A site that mixes nonpolar side chains with both kinds of charge poses an awkward chemical problem: a binder must cover the greasy surface without stranding the charged groups beside it. The site considered here, formed mostly by helices, belongs to a DUF2470 domain-containing protein from Actinomycetes, and the sequence shown may be only one domain of it. Nothing was measured in a binding experiment; every structure and outcome below is a computed prediction.

Target sequence: MEQEPFTPDVVEAIARHMNDDHAEDSVLIVRALGGQPEATAAVLTGLDADGVDFSVEVEGRTVPVRIPWSRRLTERSQVRVEVVRMYDEARKALGLPPREQNRSH

The starting binder is a helical minibinder of 89 residues: FFLSPRELARKVLKIYKKIKKIKNSLSLEELRIIVKQFMEKMFLSSKLISEEMLDKYLELLKNAKSKKEIMKVASEFVDEVVEIAKENQ

Folding the sequences together gives this model.
Amino acid sequence: MEQEPFTPDVVEAIARHMNDDHAEDSVLIVRALGGQPEATAAVLTGLDADGVDFSVEVEGRTVPVRIPWSRRLTERSQVRVEVVRMYDEARKALGLPPREQNRSH
Amino acid sequence: FFLSPRELARKVLKIYKKIKKIKNSLSLEELRIIVKQFMEKMFLSSKLISEEMLDKYLELLKNAKSKKEIMKVASEFVDEVVEIAKENQ
């Protein structure tokens, strides 16, 4: 990568937020979008402009999973939006009801 | 996924109060880190806090030279977040 838009500090802040507050949401994402339908845990380990990396627990093993963003990202606010998009896509793919949007309004 | 404006205001105040209670037991640099993580957490929890607003307060925090100044940065961040939350209800 010629230039990374996300410093290690930014990546750490995002990882901490996702792993502390959205760990169960990450499991849904890796099951639906990461090709690990039997995943029991997922830890966000990194991200860059092109995608996000998880360490996934499945069948007693730890497996690295990479999921691309829908497009190349250049700023933190785009990461917020993309994670929500991935979560919503994962819920739809798993047959879960759409989340009520007004809670985030 | 994101906090509602009311939830954002409640959570920012709740965490600020916790930081205020423990500040005297922390070193200057421990307090700086905790306030930094607090502001980052609130930004990531809501679409209402812009990247520009976060960067403004992170720069102020970086330049703070005492616990008193760090707490002033935190309180100003809280005040602005609460104001934004009220405007978006």
């Amino acid at each position: 990568m010629e230039q990374e838009p996300f410093t290690p500090d930014v990546v750490e802040a995002i990882a901490r937020h996702m792993n502390d507050d959205h760990a169960e949401d990450s499991v849904l994402i890796v099951r639906a979008l990461g090709g690990q339908p039997e995943a029991t845990a997922a830890v966000l380990t990194g991200l860059d402009a092109d995608g996000v990396d998880f360490s996934v627990e499945v069948e007693g093993r730890t497996v690295p999973v990479r999921i691309p963003w829908s497009r190349r990202l250049t700023e933190r606010s785009q990461v917020r939006v993309e994670v929500v998009r991935m979560y919503d896509e994962a819920r739809k793919a798993l047959g879960l009801p759409p989340r009520e949007q007004n809670r985030s309004h | 996924f994101f906090l509602s404006p009311r939830e954002l205001a409640r959570k920012v105040l709740k965490i600020y109060k916790k930081i205020k209670k423990i500040k005297n037991s922390l070193s200057l640099e421990e307090l700086r880190i905790i306030v930094k993580q607090f502001m980052e957490k609130m930004f990531l929890s809501s679409k209402l806090i812009s990247e520009e607003m976060l960067d403004k307060y992170l720069e102020l925090l970086k330049n703070a030279k005492s616990k008193k100044e760090i707490m002033k940065v935190a309180s100003e961040f809280v005040d602005e977040v609460v104001e934004i939350a009220k405007e978006n209800q």

In the starting model, the binder meets the target through its N-terminal loop, its second and third helices, and the loop between them. Each variant is built on the running best, initially this design, and compared with it.

The variant with Phe1Ser and Ile49Val, modelled in complex with the target, is seemingly a much weaker binder. No reliable docking emerges. The binder's Phe1 had rested against target Met18, His22, Asp25, Val83, Val84 and Tyr87, a broad patch that a small polar serine could hardly cover. Ile49, in the loop, had a backbone hydrogen bond to target Arg80, which valine could in principle keep. The lost ring is the likelier cause, though the replacements are not separated.

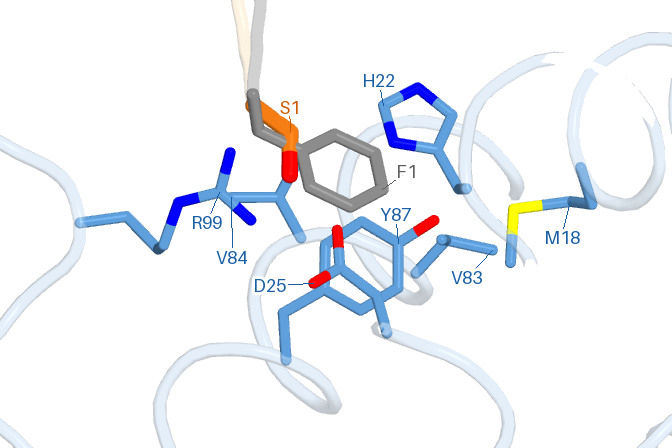
Phe1Ser beside target Met18, His22, Val84 and Tyr87, with the old side chain gray, the new one orange and target residues blue. In every panel, a dashed line is a polar contact in that particular model; some don't hold up in repeat predictions, and the text doesn't count them.

If the binder is given Glu7Asp, it will likely bind the target about as well as before. Glu7, in the first helix, only grazes target Arg103, and the shorter aspartate makes no persistent contact. That encounter appears to be worth little, and Glu7 is retained.

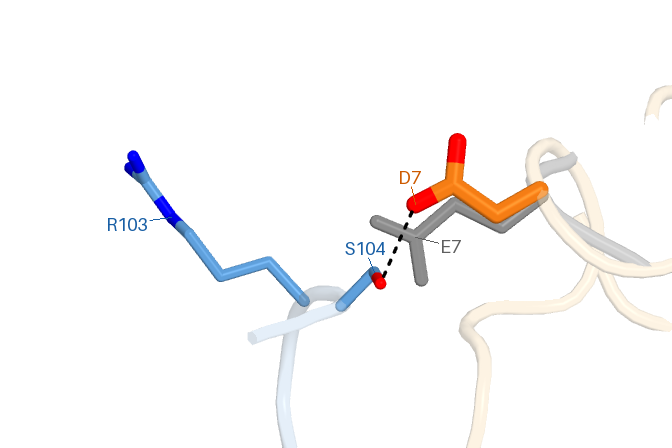
Glu7Asp with target Arg103 and Ser104.

The variant with Phe2Gln and Leu54Glu is set against the running best, and its predicted binding is far inferior. The model cannot place it with confidence. Phe2 had packed against target Arg80 and Val84, while Leu54, in the third helix, had brushed target Arg76. Both replacements exchange a hydrophobic side chain for a polar one, and either could be responsible.

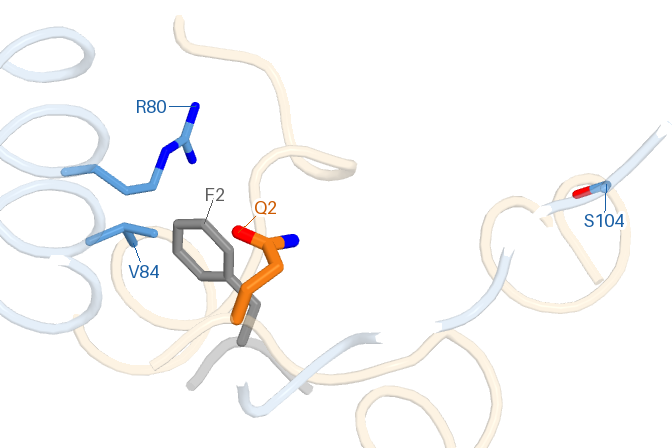
Phe2Gln with target Arg80 and Val84.

If Ser4Asp and Lys41Met were made, binding would probably be severely compromised. The binder's position becomes uncertain. Ser4, in the N-terminal loop, had no lasting contact, whereas Lys41, in the second helix, formed a salt bridge with target Asp21. Methionine cannot keep that pairing, but the new charge at position 4 may also matter.

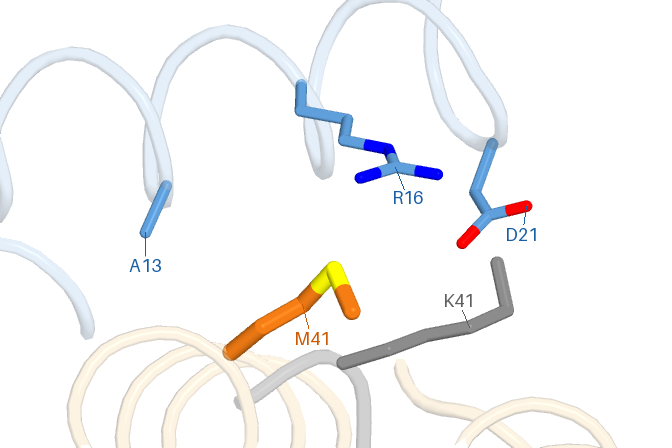
Lys41Met with target Ala13, Arg16 and Asp21.

Owing to Ser4Val and Phe43His, the complex is predicted to weaken greatly. It has no well-defined arrangement. Phe43, in the second helix, had lain against target Arg76, Ser77 and Arg80, with its backbone hydrogen-bonded to Arg80. The aliphatic stems and flat guanidinium groups of arginines suit a phenyl ring, and the smaller, more polar imidazole may be a poor substitute. A contribution from Val4 cannot be excluded.

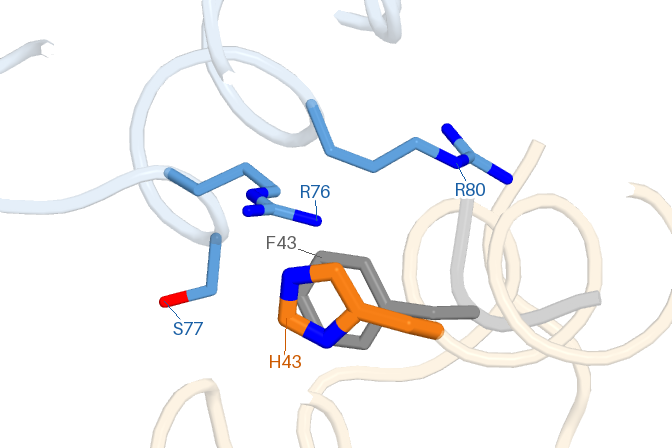
Phe43His with target Arg76, Ser77 and Arg80.

The Phe43Arg variant, in the modelled complex, appears to be a far weaker binder. It too lacks a dependable placement, and here position 43 is solely responsible. The replacement removes the ring and puts a positive charge where target Arg76 and Arg80 would flank it, so lost packing and repulsion plausibly act together.

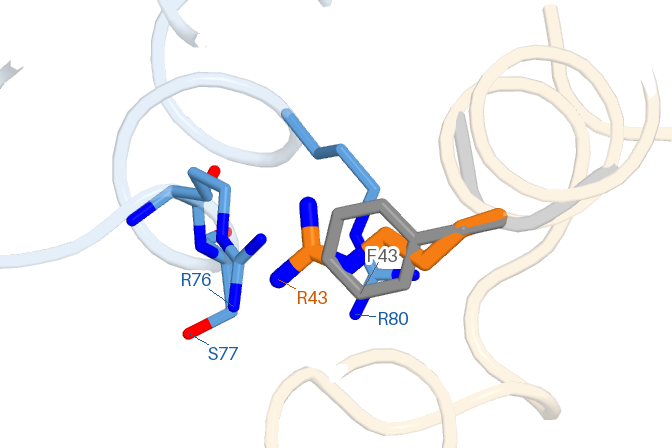
Phe43Arg, laid onto the earlier design's pose, with target Arg76, Ser77 and Arg80.

Given Glu51Lys, the binder will likely bind the target much less well. The model settles on no trustworthy complex. Glu51, in the third helix, had packed against target Arg76 and formed a salt bridge with it, despite lying near target Glu75. Lysine might suit Glu75, but the result suggests that complementing Arg76 matters more.

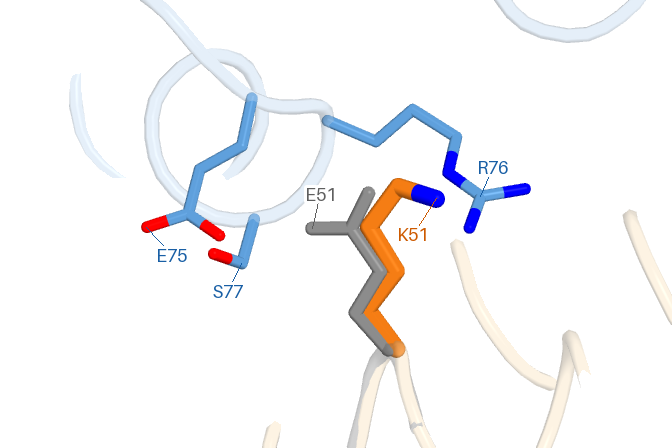
Glu51Lys, superposed on the earlier design's pose, with target Glu75, Arg76 and Ser77.

When the variant with Ile49Leu and Leu54Lys is set against the running best, its computed binding proves far poorer. The docking is again unresolved. Leucine branches differently from isoleucine and might reshape the loop whose backbone holds target Arg80, while Lys54 would bring positive charge toward target Arg76. Neither explanation is tested alone.

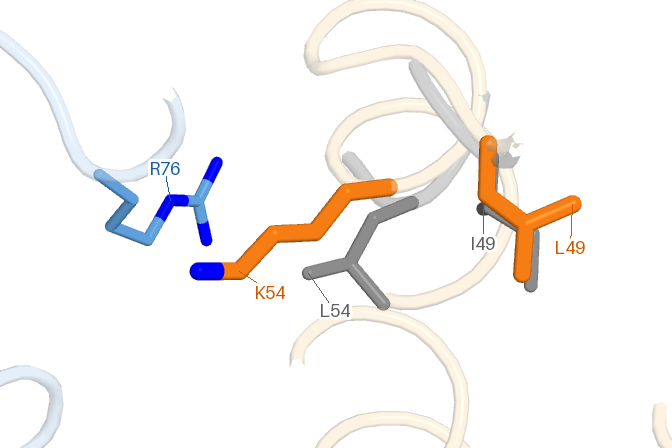
Ile49Leu and Leu54Lys, laid onto the earlier design's pose, with target Arg76.

Were Phe1Tyr and Asp55Ser made, binding would probably be badly impaired. No convincing complex is obtained. Tyrosine adds a hydroxyl that the patch around target Met18 and Val83 would have to accommodate, and serine gives up the salt bridge between Asp55, in the third helix, and target Arg76. Either could be costly, and the starting design remains the running best.

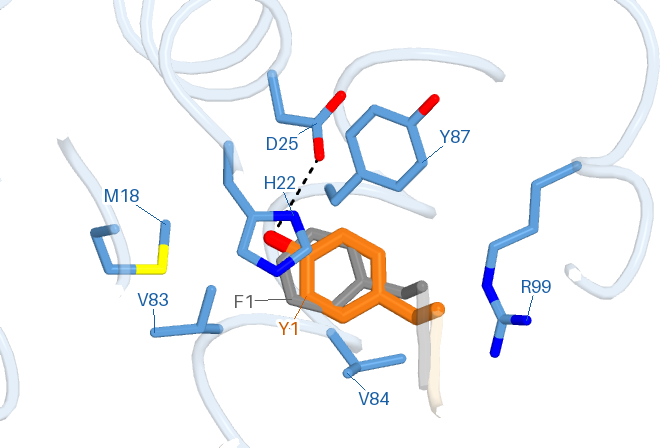
Phe1Tyr with target Met18, His22, Asp25, Val83, Val84 and Tyr87.

Owing to Gln37Arg and Glu51Asp, the modelled complex strengthens. Asp51 keeps the salt bridge to target Arg76, still near Glu75, and adds a backbone hydrogen bond with Arg76. It also packs against target Ser77 and hydrogen-bonds to it, including to its backbone, while the binder's Leu54 now rests fully on Arg76. The shorter acid seems to allow a closer fit. Arg37, in the second helix, packs on target Arg16 as glutamine did, but introduces a like charge. The contacts point to Asp51, without isolating it, and both replacements are carried forward.

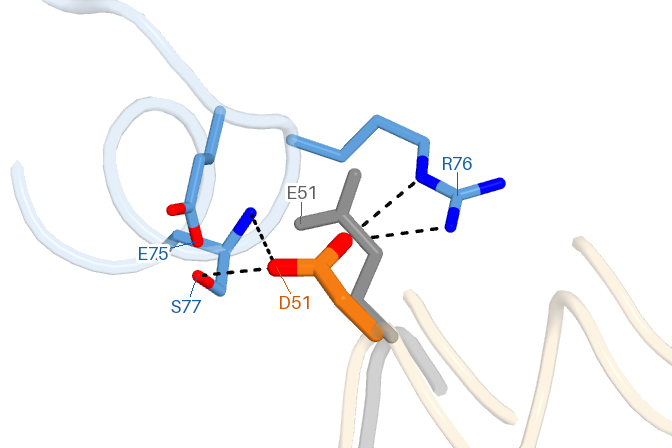
Glu51Asp with target Glu75, Arg76 and Ser77.

The variant with Glu7Gln and Phe43Ile, modelled with the target, is seemingly a much poorer binder. Gln7 merely skims target Arg103. Ile43 keeps the backbone hydrogen bond to target Arg80 but loses the ring's packing on Arg76, Ser77 and Arg80. The binder's Leu44 and Asp51 pick up contacts with Arg80, yet Ile49 loses its hydrogen bond there, and Asp51 loses hydrogen bonds to Arg76 and Ser77. With the histidine and arginine variants, this suggests that position 43 needs the shape of the phenyl ring as well as its hydrophobicity.

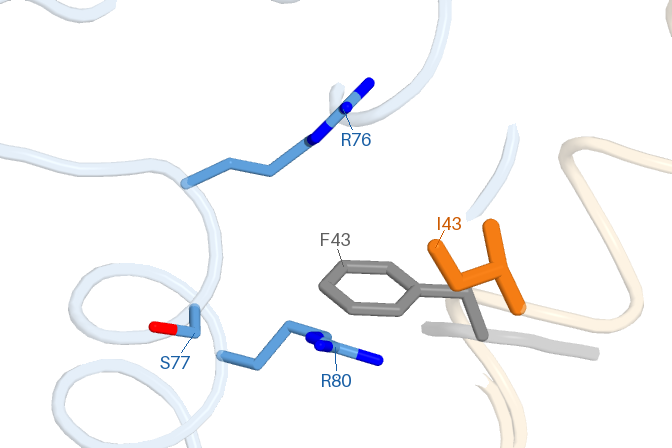
Phe43Ile with target Arg76, Ser77 and Arg80.

If the binder is given Phe2Leu, it will likely bind the target far better. In the running best, Phe2 packs on target Arg80 and Val84 and has a backbone hydrogen bond to target Gln101; leucine keeps only the packing on Val84. These contacts do not explain the gain. A compact aliphatic side chain may simply fit beside the valine more easily. Leu2 joins the running best.

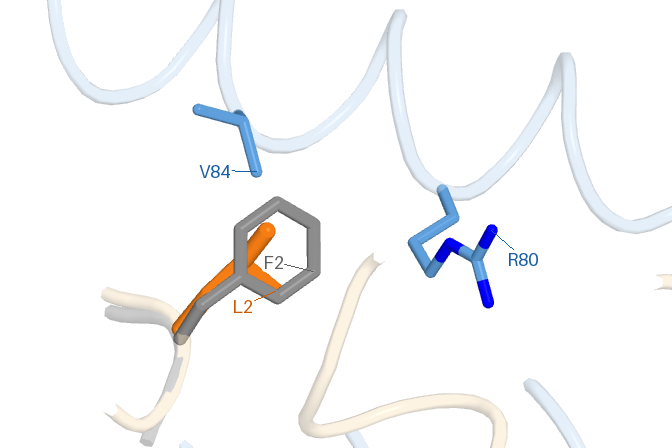
Phe2Leu with target Arg80 and Val84.

The variant with Leu44Glu and Asp51Glu is compared with the running best, and its predicted binding is far inferior. It cannot be docked with any certainty. Leu44, in the second helix, had packed on target Ile14 and His17, where a carboxylate would probably be costly to bury. Lengthening residue 51 also risks the hydrogen bonds to target Ser77. Since the starting design docks with Glu51, suspicion falls more heavily on Glu44.

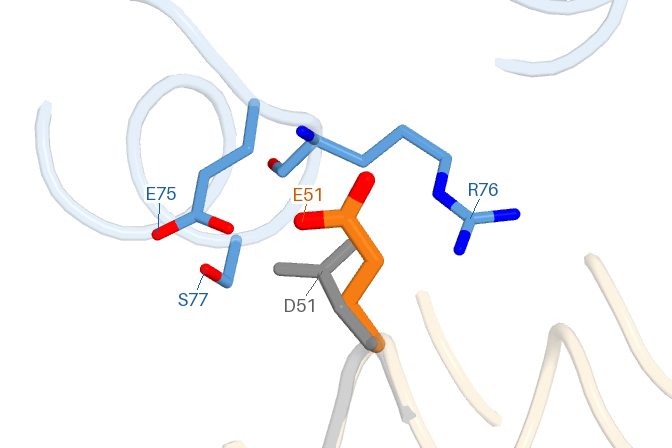
Asp51Glu, overlaid on the earlier design's pose, with target Glu75, Arg76 and Ser77.

If Leu2Tyr were made, binding would probably be greatly compromised. Tyrosine keeps the contact with target Val84, packs on target Arg80 and hydrogen-bonds to its backbone, and makes a main-chain hydrogen bond with target Arg103. A richer set of contacts thus accompanies a worse prediction. Both phenylalanine and tyrosine fare far worse than leucine, which suggests that aromatic bulk is unwelcome here.

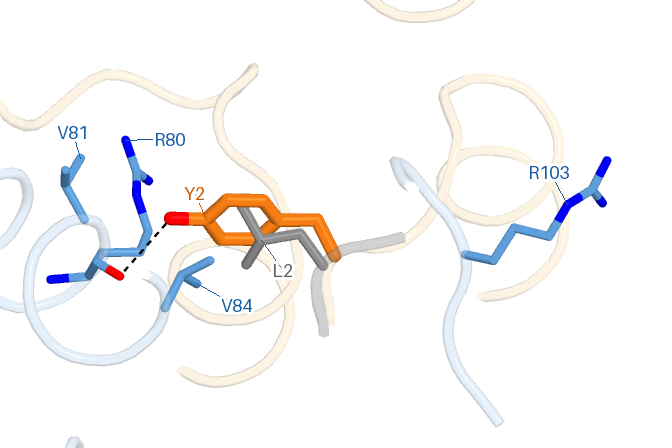
Leu2Tyr with target Arg80, Val81, Val84 and Arg103.

Owing to Leu54Tyr, the complex is expected to weaken sharply. The model no longer locates the binder reliably. Leu54 had packed against target Arg76, and although tyrosine often pairs well with arginine, its larger ring may not fit here or may disturb the binder's own helices. The glutamate and lysine variants, though confounded, are consistent with a preference for leucine.

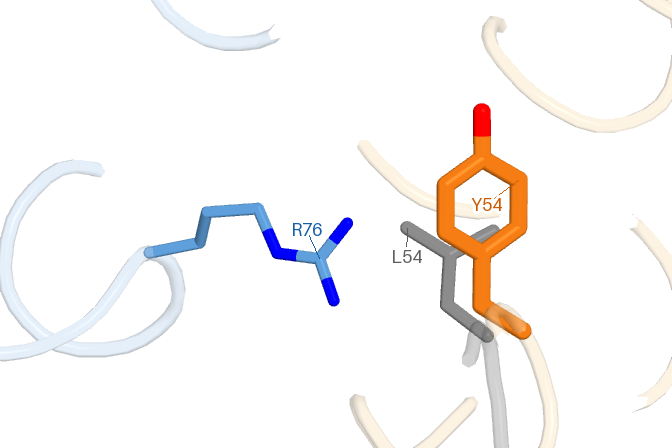
Leu54Tyr with target Arg76.

The variant with Leu44Ile and Ser45Leu is, as modelled, seemingly a far weaker binder. Its orientation on the target is indeterminate. Isoleucine branches nearer the backbone and may not reproduce leucine's fit against target Ile14 and His17. Ser45, its neighbour in the second helix, had only just reached His17, and a leucine there could crowd the interface. The two effects cannot be disentangled.

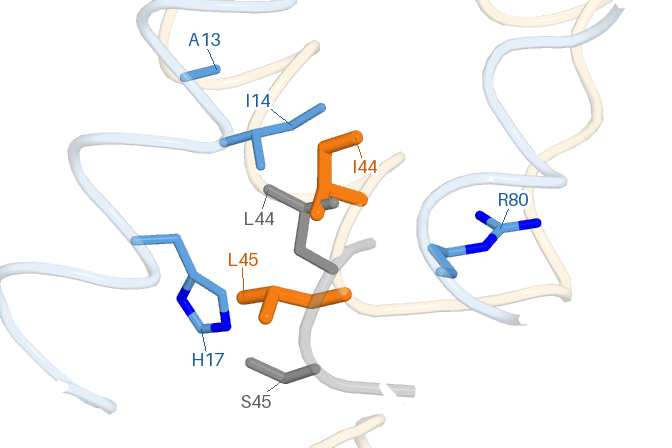
Leu44Ile and Ser45Leu with target Ala13, Ile14, His17 and Arg80.

With Phe1Leu and Arg37Lys, the binder will likely bind the target much worse. Leu1 still touches target His22, Asp25, Val83 and Tyr87, but no longer reaches Met18 or Val84. Lys37 keeps both the packing and the like charge that arginine had at target Arg16. The visible loss is therefore at position 1, where leucine appears to underfill the patch, although lysine may share the blame.

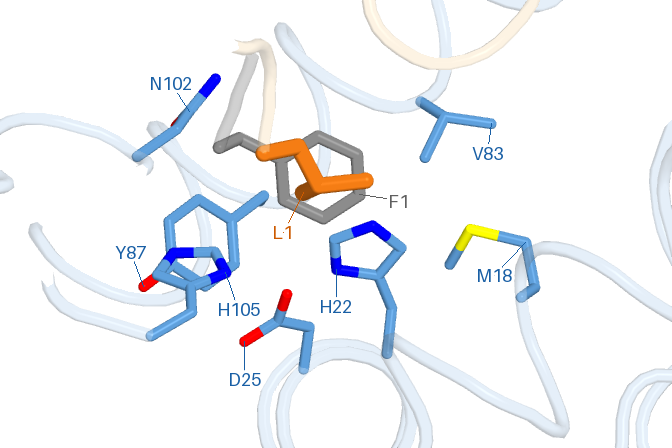
Phe1Leu with target Met18, His22, Asp25, Val83 and Tyr87.

The variant with Phe1Trp and Arg37Gln is set against the running best, and its computed binding is much inferior. Trp1 covers most of the same patch and hydrogen-bonds to target His22 and Asp25, while Leu2 gains contact with target Arg80. Gln37 packs on target Arg16 without the like charge. These apparently favorable contacts do not account for the result. The indole may be too large, or Arg37 may contribute more than its contacts imply.

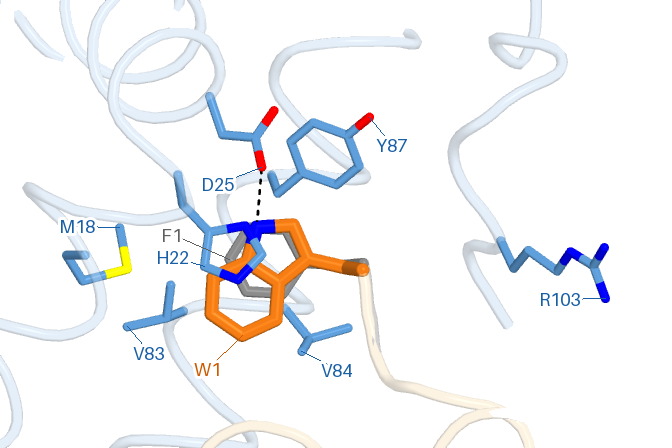
Phe1Trp with target Met18, His22, Asp25, Val83, Val84 and Tyr87.

If Glu40Asp and Lys41Asn were made, binding would probably be improved. Both lie in the second helix. Asp40 keeps the packing on target Ala13 but no longer sits close to the like charge of target Asp9. Asn41 exchanges the salt bridge with target Asp21 for a hydrogen bond to target His17. Relief of repulsion and the new bond may both help, and the salt bridge appears dispensable in this setting. Both replacements are kept.

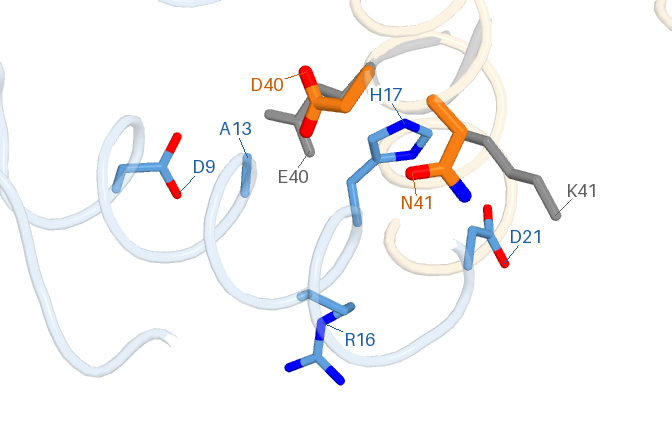
Glu40Asp and Lys41Asn with target Asp9, Ala13, Arg16, His17 and Asp21.

This variant is the best overall. It carries Phe2Leu, Gln37Arg, Glu40Asp, Lys41Asn and Glu51Asp, has a confidently modelled interface, and is predicted to bind far better than the starting design.

Final sequence: FLLSPRELARKVLKIYKKIKKIKNSLSLEELRIIVKRFMDNMFLSSKLISDEMLDKYLELLKNAKSKKEIMKVASEFVDEVVEIAKENQ

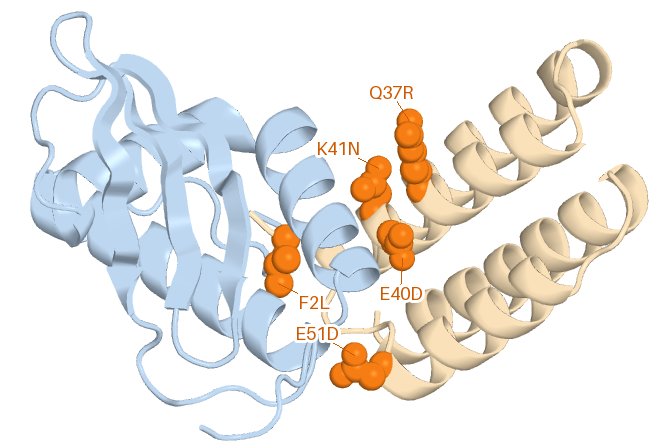
The whole final complex, with the target pale blue, the binder pale orange and the side chains that differ from the start as orange spheres.

For this target, the predictions favor closely fitted hydrophobic side chains: phenylalanine at binder position 1 on the patch around target Met18, Val83 and Tyr87, leucine at 2 against Val84, phenylalanine at 43 against Arg76 and Arg80, leucine at 44 on Ile14 and His17, and leucine at 54 on Arg76. The evidence is most direct for positions 2, 43 and 54, since positions 1 and 44 change only alongside others.

Around these, they favor acids at binder positions 51 and 55 facing target Arg76, with a short aspartate at 51 that also engages Ser77. The favored design keeps the backbone hydrogen bonds from binder residues 43, 46 and 49 to Arg80 and the salt bridge from its Lys36 to Asp9. It sets Arg37, Asp40 and Asn41 against target Arg16, Ala13 and His17 respectively, though their individual merits are unresolved. The predictions disfavor positive charge at 43 or 51, aromatic bulk at 2 or 54 and, less certainly, any departure from phenylalanine at 1 or leucine at 44.